Our target is a bacterial HicB-like antitoxin, with this sequence: MIAVYPVILTCTHDDKDTYLIEIPDLNGMTEGHGLADAIHMARDYIGCYCYDKENADIPASSSINDIDVSKGMFYEDGVSDITLVDVDIDSYRKKMENRSVRRNVSIPFWLNEAAEEHHINVSKVLQEALKQKLNMA

And we start from this 76-residue minibinder: MRELVEAKAKELAPYFDGGSASAFRDEMFEMREENGLASDDPEENRAFMDLAMEVHREEVLLLAARLRARRRAEPQ

Predicted complex (target, then binder):
């Protein structure tokens, strides 16, 4: 699924080239330094918002022509423009599935001591054991 | 929980020059785990994500306010 949203970019013309970023359909705000970075930060926000939602729960996008830039939160902070930004949500979800996740587990004290003494990588053993139980190679 | 997120956001502010929403998210989930408050419940995790994004939004509003204040202080 590819999500597309209108994004309001406000150039503040400060010494760091700060852009204030608003994504009305998501009630989203973020910031970037330079135009290219600002577009990248907007894409990052959209992925961040959407990846953990079912496709049916992802907000509908407004038409760019229905967004009143002059009513944007940052309109008085600089020069505002509006653009469309797209994100491949399935690709974003795949990246999130492949990252390592911390999980607190409890094991008997004697087992933990033995693992430490034998220099066992407990995280690796856990991953291998889970893959085996799930019939994964 | 909001108080922990807001306190962490203030701690990060000096080091988080132009930080992304996803980097902010990752720091907040790590902070939650370090405090022994991690959860396996998808609904609790989504609610925490929403709270983190709400606080990130407030940080952007504070940035805008600082930039306005700086513009008023600029030389003639």
């Amino acid at each position: 699924m590819i999500a597309v949203y209108p994004v309001i970019l406000t150039c503040t013309h400060d010494d760091k080239d700060t852009y204030l970023i608003e994504i009305p359909d998501l009630n989203g705000m973020t910031e970037g330094h330079g135009l290219a970075d600002a577009i990248h930060m907007a894409r990052d926000y959209i992925g961040c918002y959407c990846y953990d939602k079912e496709n049916a729960d992802i907000p509908a996008s407004s038409s760019i022509n229905d967004i009143d830039v002059s009513k944007g939160m940052f309109y008085e902070d600089g020069v505002s423009d509006i653009t469309l930004v797209d994100v491949d949500i399935d690709s974003y979800r795949k990246k999130m599935e492949n990252r390592s996740v911390r999980r607190n587990v409890s094991i008997p004290f004697w087992l933990n001591e033995a693992a430490e003494e034998h220099h066992i990588n407990v995280s690796k053993v856990l991953q291998e054991a889970l893959k085996q139980k799930l019939n994964m190679a | 929980m909001r108080e922990l997120v807001e306190a962490k956001a203030k701690e990060l502010a000096p080091y988080f020059d132009g930080g992304s929403a996803s980097a902010f998210r990752d720091e907040m989930f790590e902070m939650r785990e370090e405090n022994g408050l991690a959860s396996d419940d998808p609904e609790e995790n989504r609610a925490f994500m929403d709270l983190a994004m709400e606080v990130h939004r407030e940080e952007v509003l504070l940035l805008a306010a600082r930039l306005r204040a700086r513009r008023r202080a600029e030389p003639q």

Let's look at the site. The binder's third helix lies across the target's strands, around Leu20, Met29 and Thr30, and reaches target Phe74 and Asp77. Its second helix and the preceding loop meet a target helix bearing Met41, Asp44 and Tyr45.

All the structures and binding outcomes here are computed, and none is measured. Each variant makes one or more swaps in the best binder so far, which I'll call the template.

## Variant 1: loop and third helix

We begin with Gly18→Lys, Asp50→Tyr and Arg70→His. In the loop, Gly18 makes a backbone hydrogen bond to target Glu31. On the third helix, Asp50 grazes target Lys53, and Arg70 pairs with target Asp15.

Given these swaps, the model expects much the same binding, so the template stays. Tyr50 rests against target Tyr49 and Lys53 and hydrogen-bonds to the former's backbone, while positions 18 and 70 lose their partners. Gains and losses may cancel.

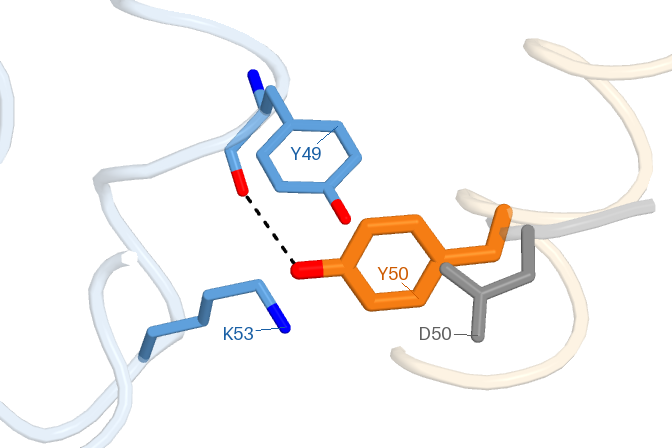
Asp50→Tyr beside target Tyr49 and Lys53, with the old side chain gray, the new one orange and target residues blue. Each close-up shows one of several predicted models, with close polar atoms joined by dashes; only those that persist from model to model count as bonds in the text.

## Variant 2: position 61

Leu61→Val shortens a third-helix residue nestled against target Met29, Met73 and Phe74.

This variant's predicted affinity roughly matches the template's, and we keep leucine. Valine only skims target Met29 and Phe74, so a snug fit here seems dispensable.

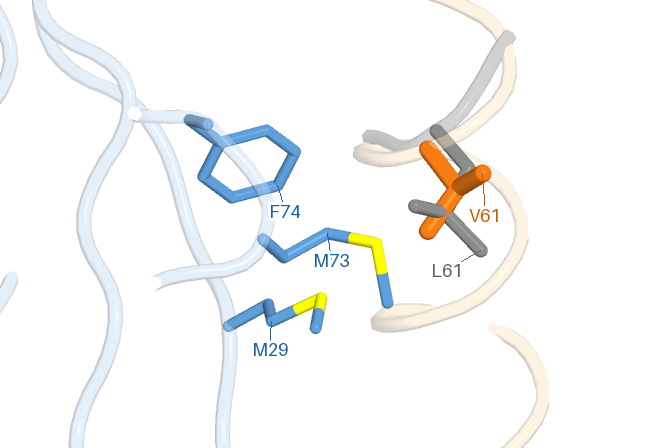
Leu61→Val with target Met29, Met73 and Phe74.

## Variant 3: position 30

Glu30→Asp trims a second-helix acid that just brushes target Arg102.

Relative to the template, the modelled interaction is neither stronger nor weaker, and we leave the swap behind. Aspartate keeps both the charge and the glancing contact, which probably explains why.

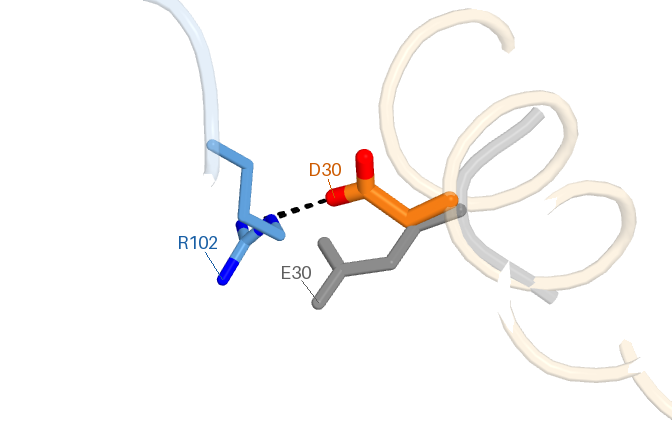
Glu30→Asp near target Arg102.

## Variant 4: position 56

Now take His56→Tyr, on the third helix, where histidine hydrogen-bonds to target Thr30.

Following this swap, the target is predicted to be bound better, and we have a new template. Tyrosine keeps the hydrogen bond and also leans against target Thr30 and Tyr45. The larger ring likely helps by spanning the target's strand and helix while still offering a polar group.

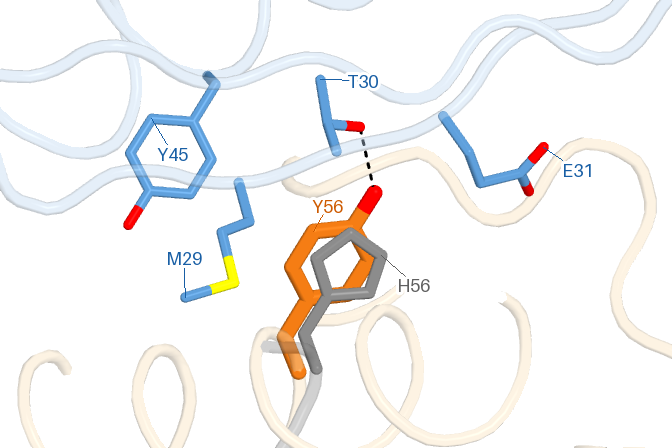
His56→Tyr among target Met29, Thr30, Glu31 and Tyr45.

## Variant 5: around the second helix

Here we combine Tyr15→Gln, Arg25→Trp and Glu27→Ser. Only Arg25, on the second helix, has steady partners: it lies against target Tyr51 and Met96 and hydrogen-bonds to target Tyr92.

Introducing these swaps sharply decreases predicted affinity, so we drop them. Trp25 touches target Cys48 instead, and binder Ala21 loses its hold on target Asp44, Tyr45 and Cys48. The bulky ring may unseat the start of the helix, though the three swaps aren't tested apart.

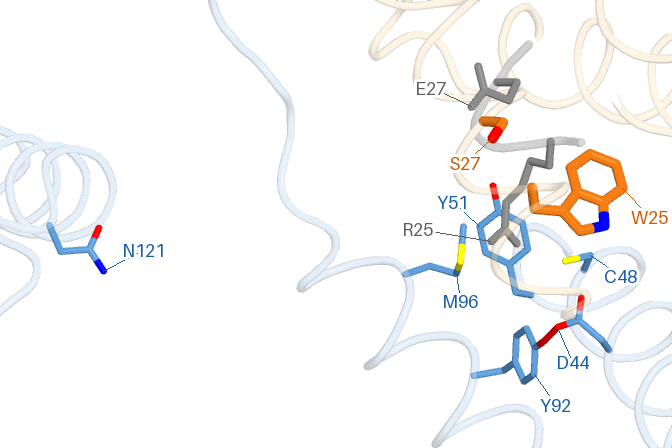
Arg25→Trp and Glu27→Ser, with target residues including Asp44, Cys48, Tyr51, Tyr92 and Met96.

## Variant 6: position 57

Arg57→Met removes a charge from the third helix. In this template, the arginine runs along target Gly28 and Met29 and hydrogen-bonds to target Tyr45.

Scoring the swap suggests essentially unchanged binding in the model, so the template stands. Methionine reaches the same target residues without the hydrogen bond. Perhaps arginine's hydrocarbon stem is what counts here.

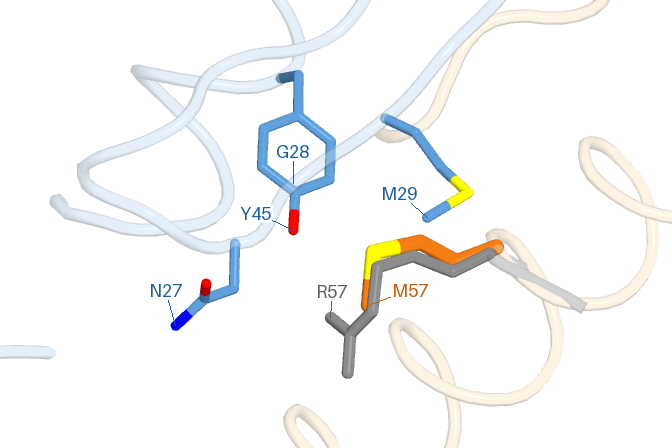
Arg57→Met with target Asn27, Gly28, Met29 and Tyr45.

## Variant 7: two helices and the tail

Next come Arg25→Leu, Met49→Lys and Ala73→Gly. Arg25 contacts target Tyr51, Tyr92 and Met96, while Met49, on the third helix, touches target Cys48. Ala73, in the tail, has no lasting contact.

Given these swaps, the model expects improved binding, and all three enter the template. Leu25 now covers target Cys48. Lys49 hydrogen-bonds to the backbone of target Cys48 and Tyr49, lies along Tyr51 and forms a salt bridge with Asp52.

That division of labor plausibly outweighs two close approaches of like charges, binder Lys49 to target Lys53 and binder Asp50 to target Asp52. Still, we can't credit any single swap.

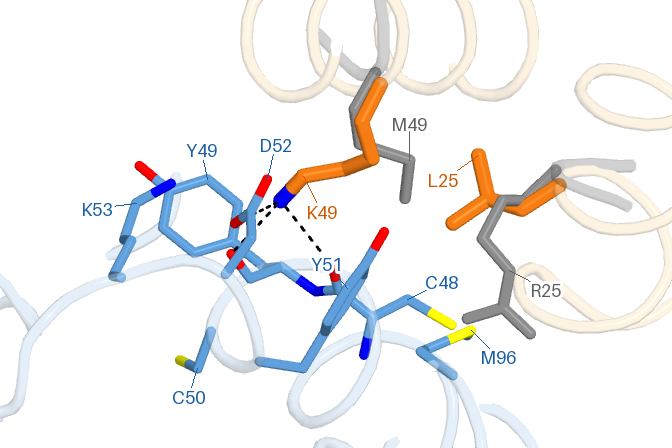
Met49→Lys and Arg25→Leu with the target's Cys48 to Lys53 stretch and Met96.

## Variant 8: along the third helix

Consider Lys49→Trp, Tyr56→Glu and Leu67→Asn. Lys49 holds the polar network we just met, Tyr56 spans target Thr30 and Tyr45, and Leu67 touches target Thr12, Asp14 and Thr18.

This variant's computed affinity falls far below the template's, and we set it aside. Trp49 meets target Cys48 and Tyr51 but forms no salt bridge, Glu56 keeps target Thr30 but loses Tyr45, and Asn67 hydrogen-bonds to target Asp14. The binder also shifts, costing its Ser20 and Ala21 contacts. Disturbing several anchors at once is the likely cause.

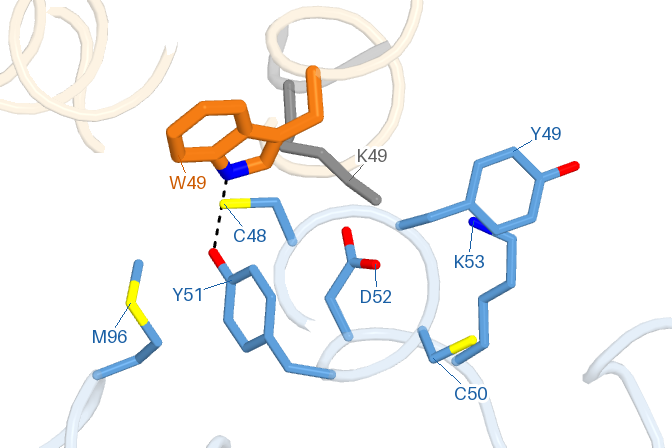
Lys49→Trp with target residues including Cys48, Tyr51 and Asp52.

## Variant 9: position 25

Leu25→Phe puts a ring where leucine rests on target Cys48.

Relative to the template, this makes the predicted interaction weaker, so leucine stays. Phenylalanine still touches target Cys48, and the contacts don't explain the loss. A rigid ring may fit less comfortably, which would agree with the earlier tryptophan variant.

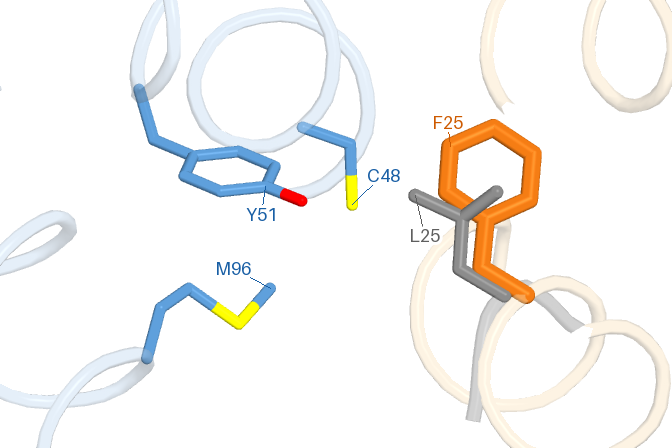
Leu25→Phe with target Cys48, Tyr51 and Met96.

## Variant 10: position 17

Asp17→Ser changes a loop residue that forms a salt bridge with target Lys16.

Following the swap, the target is expected to be bound about as well as by the template, which we retain. Serine finds no stable partner, so the bridge seems worth little, as is common for charges exposed to water.

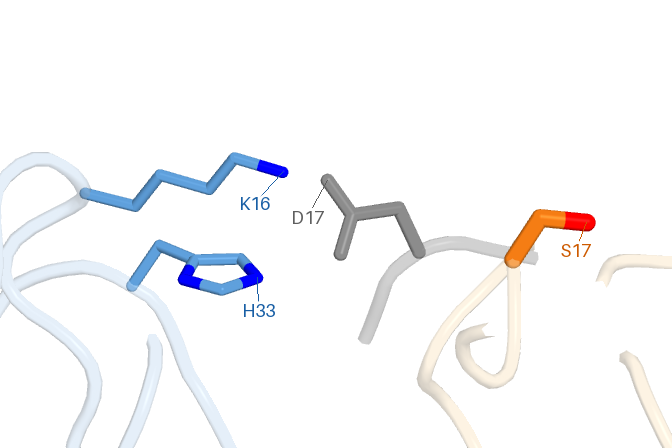
Asp17→Ser near target Lys16 and His33.

## Variant 11: positions 17 and 64

Now we pair Asp17→Ala with Ala64→Val. Asp17 has that bridge to target Lys16, and Ala64, on the third helix, sits against target Leu20 and Phe74.

Introducing both leaves predicted affinity about unchanged, and neither is kept. Ala17 just grazes target Glu31. Val64 keeps alanine's partners, though binder Leu61 loses target Phe74. There seems to be room for valine, with no evident reward.

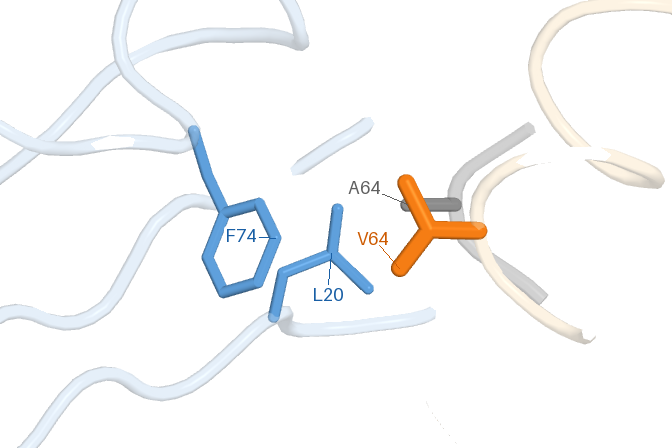
Ala64→Val with target Leu20 and Phe74.

## Variant 12: positions 49 and 67

Here the swaps are Lys49→Asp and Leu67→Phe. Lys49 engages target Asp52 and the nearby backbone, and Leu67 contacts target Thr12, Asp14 and Thr18.

Scoring the pair predicts poorer binding, so the template holds. Asp49 trades lysine's network for a hydrogen bond to target Tyr51 and a salt bridge with target Arg99, while Phe67 retains only target Asp14. An acid can't replace lysine as a donor to backbone carbonyls, which may be the trouble, although phenylalanine could contribute.

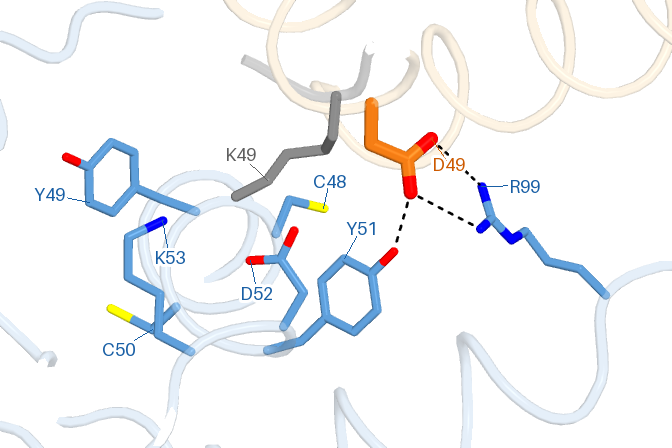
Lys49→Asp with the target's Cys48 to Lys53 stretch and Arg99.

## Variant 13: two loop positions

Asp17→Ser returns, now with Gly19→Met. Asp17 pairs with target Lys16, and Gly19 lightly brushes target Glu31 and Met41.

Given both swaps, the model expects improved binding, and this becomes the template. Ser17 hydrogen-bonds to target His33, while Met19 has only glycine's faint contacts. Since serine alone made no difference, methionine appears to matter, by itself or together with serine. Its contacts don't say why, but replacing a flexible glycine may steady the loop.

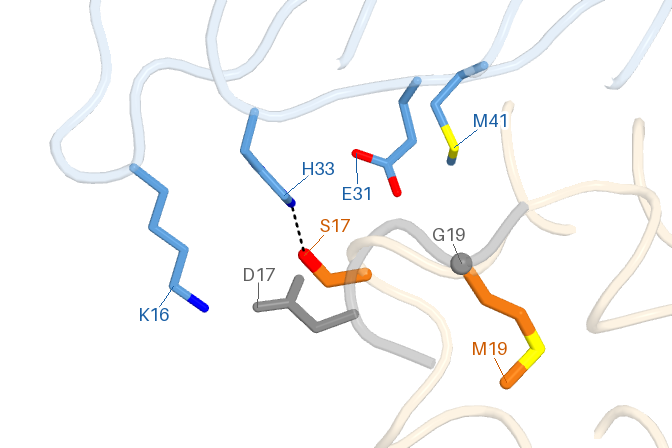
Asp17→Ser and Gly19→Met with target Lys16, Glu31, His33 and Met41.

## Variant 14: two arginines

Arg57→Leu and Arg68→Asn both fall on the third helix. Arg57 now contacts target Met29 and Tyr45, and Arg68 forms a salt bridge with target Asp77.

This variant's predicted affinity is about level with the template's, so both arginines remain. Leu57 covers target Gly28, Met29 and Tyr45, as methionine did, while Asn68 hardly reaches target Asp77. Nonpolar contact again seems sufficient at 57, and the bridge from 68 looks optional.

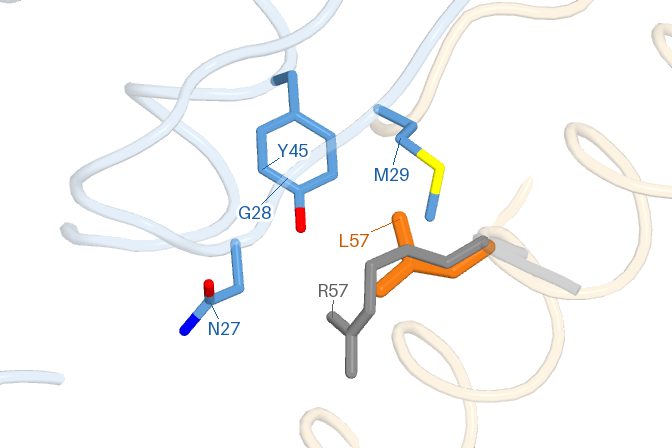
Arg57→Leu with target Asn27, Gly28, Met29 and Tyr45.

## Variant 15: entering the second helix

We turn to Phe16→Asn, Ser20→His and Ser22→Ile. Phe16 skims target Glu31, Ser20 touches target Met41, and Ser22 hydrogen-bonds to target Asp44 through both backbone and side chain.

Relative to the template, the modelled interaction is weaker, and we discard the set. Asn16 remains peripheral, His20 adds a hydrogen bond to target His40, and Ile22 reaches target Cys48, Lys95 and Met96. But the side-chain bond to target Asp44 is gone. Crowding that acid while removing its hydroxyl partner may cost more than the added contacts return.

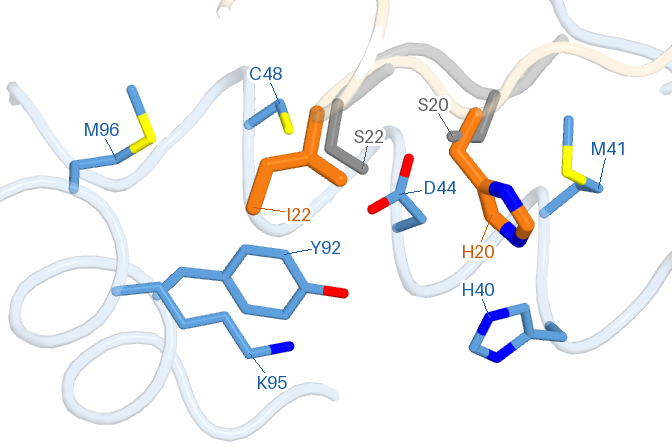
Ser22→Ile and Ser20→His with target residues including His40, Met41, Asp44, Cys48, Lys95 and Met96.

## Variant 16: positions 16, 57 and 64

Take Phe16→Val, Arg57→Glu and Ala64→Leu. Phe16 grazes target Glu31, Arg57 lies against target Met29 and Tyr45, and Ala64 meets target Leu20 and Phe74.

Following these swaps, the target is predicted to be bound worse, so none carries forward. Val16 and Glu57 keep the old contacts, but Leu64 loses target Leu20. Binder Tyr56 and Leu61 also part from target Tyr45 and Phe74, respectively. Extra bulk at 64 or reversed charge at 57 could be disturbing how the helix sits.

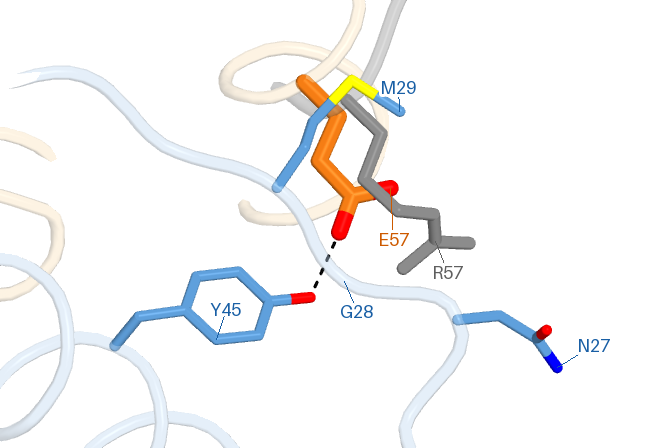
Arg57→Glu with target Asn27, Gly28, Met29 and Tyr45.

## Variant 17: positions 29, 49 and 57

This set is Phe29→Met, Lys49→Gln and Arg57→Pro. Phe29, on the second helix, brushes target Tyr51 and Arg99. Lys49 has its network around target Asp52, and Arg57 meets target Met29 and Tyr45.

Introducing the three decreases computed affinity, and we stay with the template. Met at 29 has no steady partner, Gln49 only hydrogen-bonds to target Tyr51, and Pro57 keeps just target Met29. The lost lysine network and proline's tendency to disrupt helices are both plausible causes.

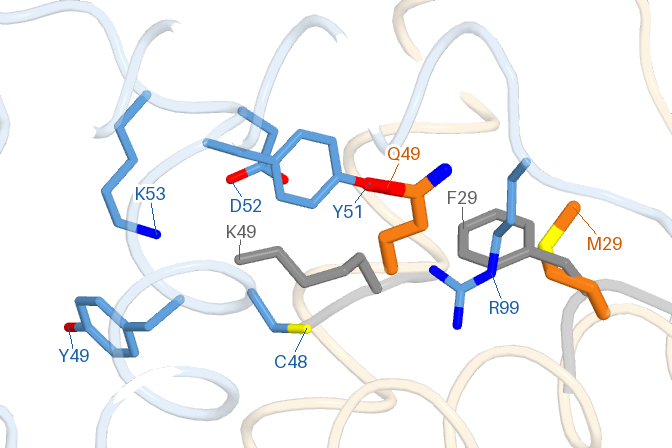
Lys49→Gln and Phe29→Met with target residues including Tyr51, Asp52 and Arg99.

## Variant 18: positions 33 and 68

Now consider Glu33→Ala and Arg68→His. Glu33, on the second helix, lies against target Arg102 and hydrogen-bonds to its backbone, while Arg68 pairs with target Asp77.

Scoring these swaps predicts little change in binding, and the template stands. Ala33 scarcely reaches target Arg102, and His68 offers target Asp77 a hydrogen bond in place of the salt bridge. These outlying contacts seem forgiving.

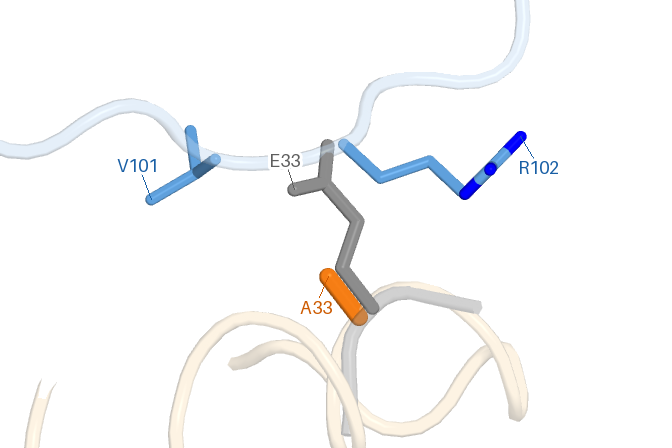
Glu33→Ala near target Val101 and Arg102.

## Taking stock

The best design overall is variant 13, predicted to bind far better than the start. It carries Asp17→Ser, Gly19→Met, Arg25→Leu, Met49→Lys, His56→Tyr and Ala73→Gly.

Here is its sequence: MRELVEAKAKELAPYFSGMSASAFLDEMFEMREENGLASDDPEENRAFKDLAMEVYREEVLLLAARLRARRRGEPQ

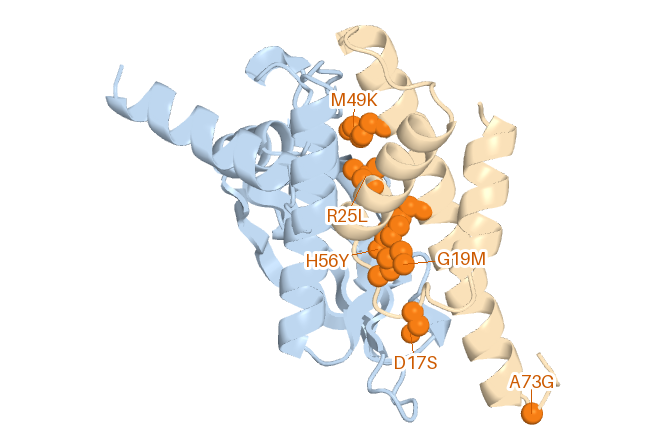
The final complex, with the target pale blue, the binder pale orange and side chains that differ from the start as orange spheres.

So what does this target want? The predictions favor tyrosine at binder position 56, linking target Thr30 and Tyr45, our clearest gain from a single swap. They favor leucine at 25 against target Cys48 alongside lysine at 49, which engages the target's backbone and Asp52, though those two arrive as part of a set. In the loop they favor serine at 17 with methionine at 19, followed by small residues at 20 to 22 that preserve the hydrogen bonds to target Asp44.

Along the third helix, the favored designs lay nonpolar surface over target Leu20, Met29 and Phe74, with some latitude: arginine, methionine or leucine at binder position 57, leucine or valine at 61, and alanine or valine at 64. The salt bridges from binder positions 17 and 68 appear expendable.

The predictions argue against an aromatic ring at binder position 25. Less firmly, because the swaps come in groups, they also argue against replacing Lys49, enlarging 20 and 22, or placing an acid at 56 or 57, proline at 57 or leucine at 64.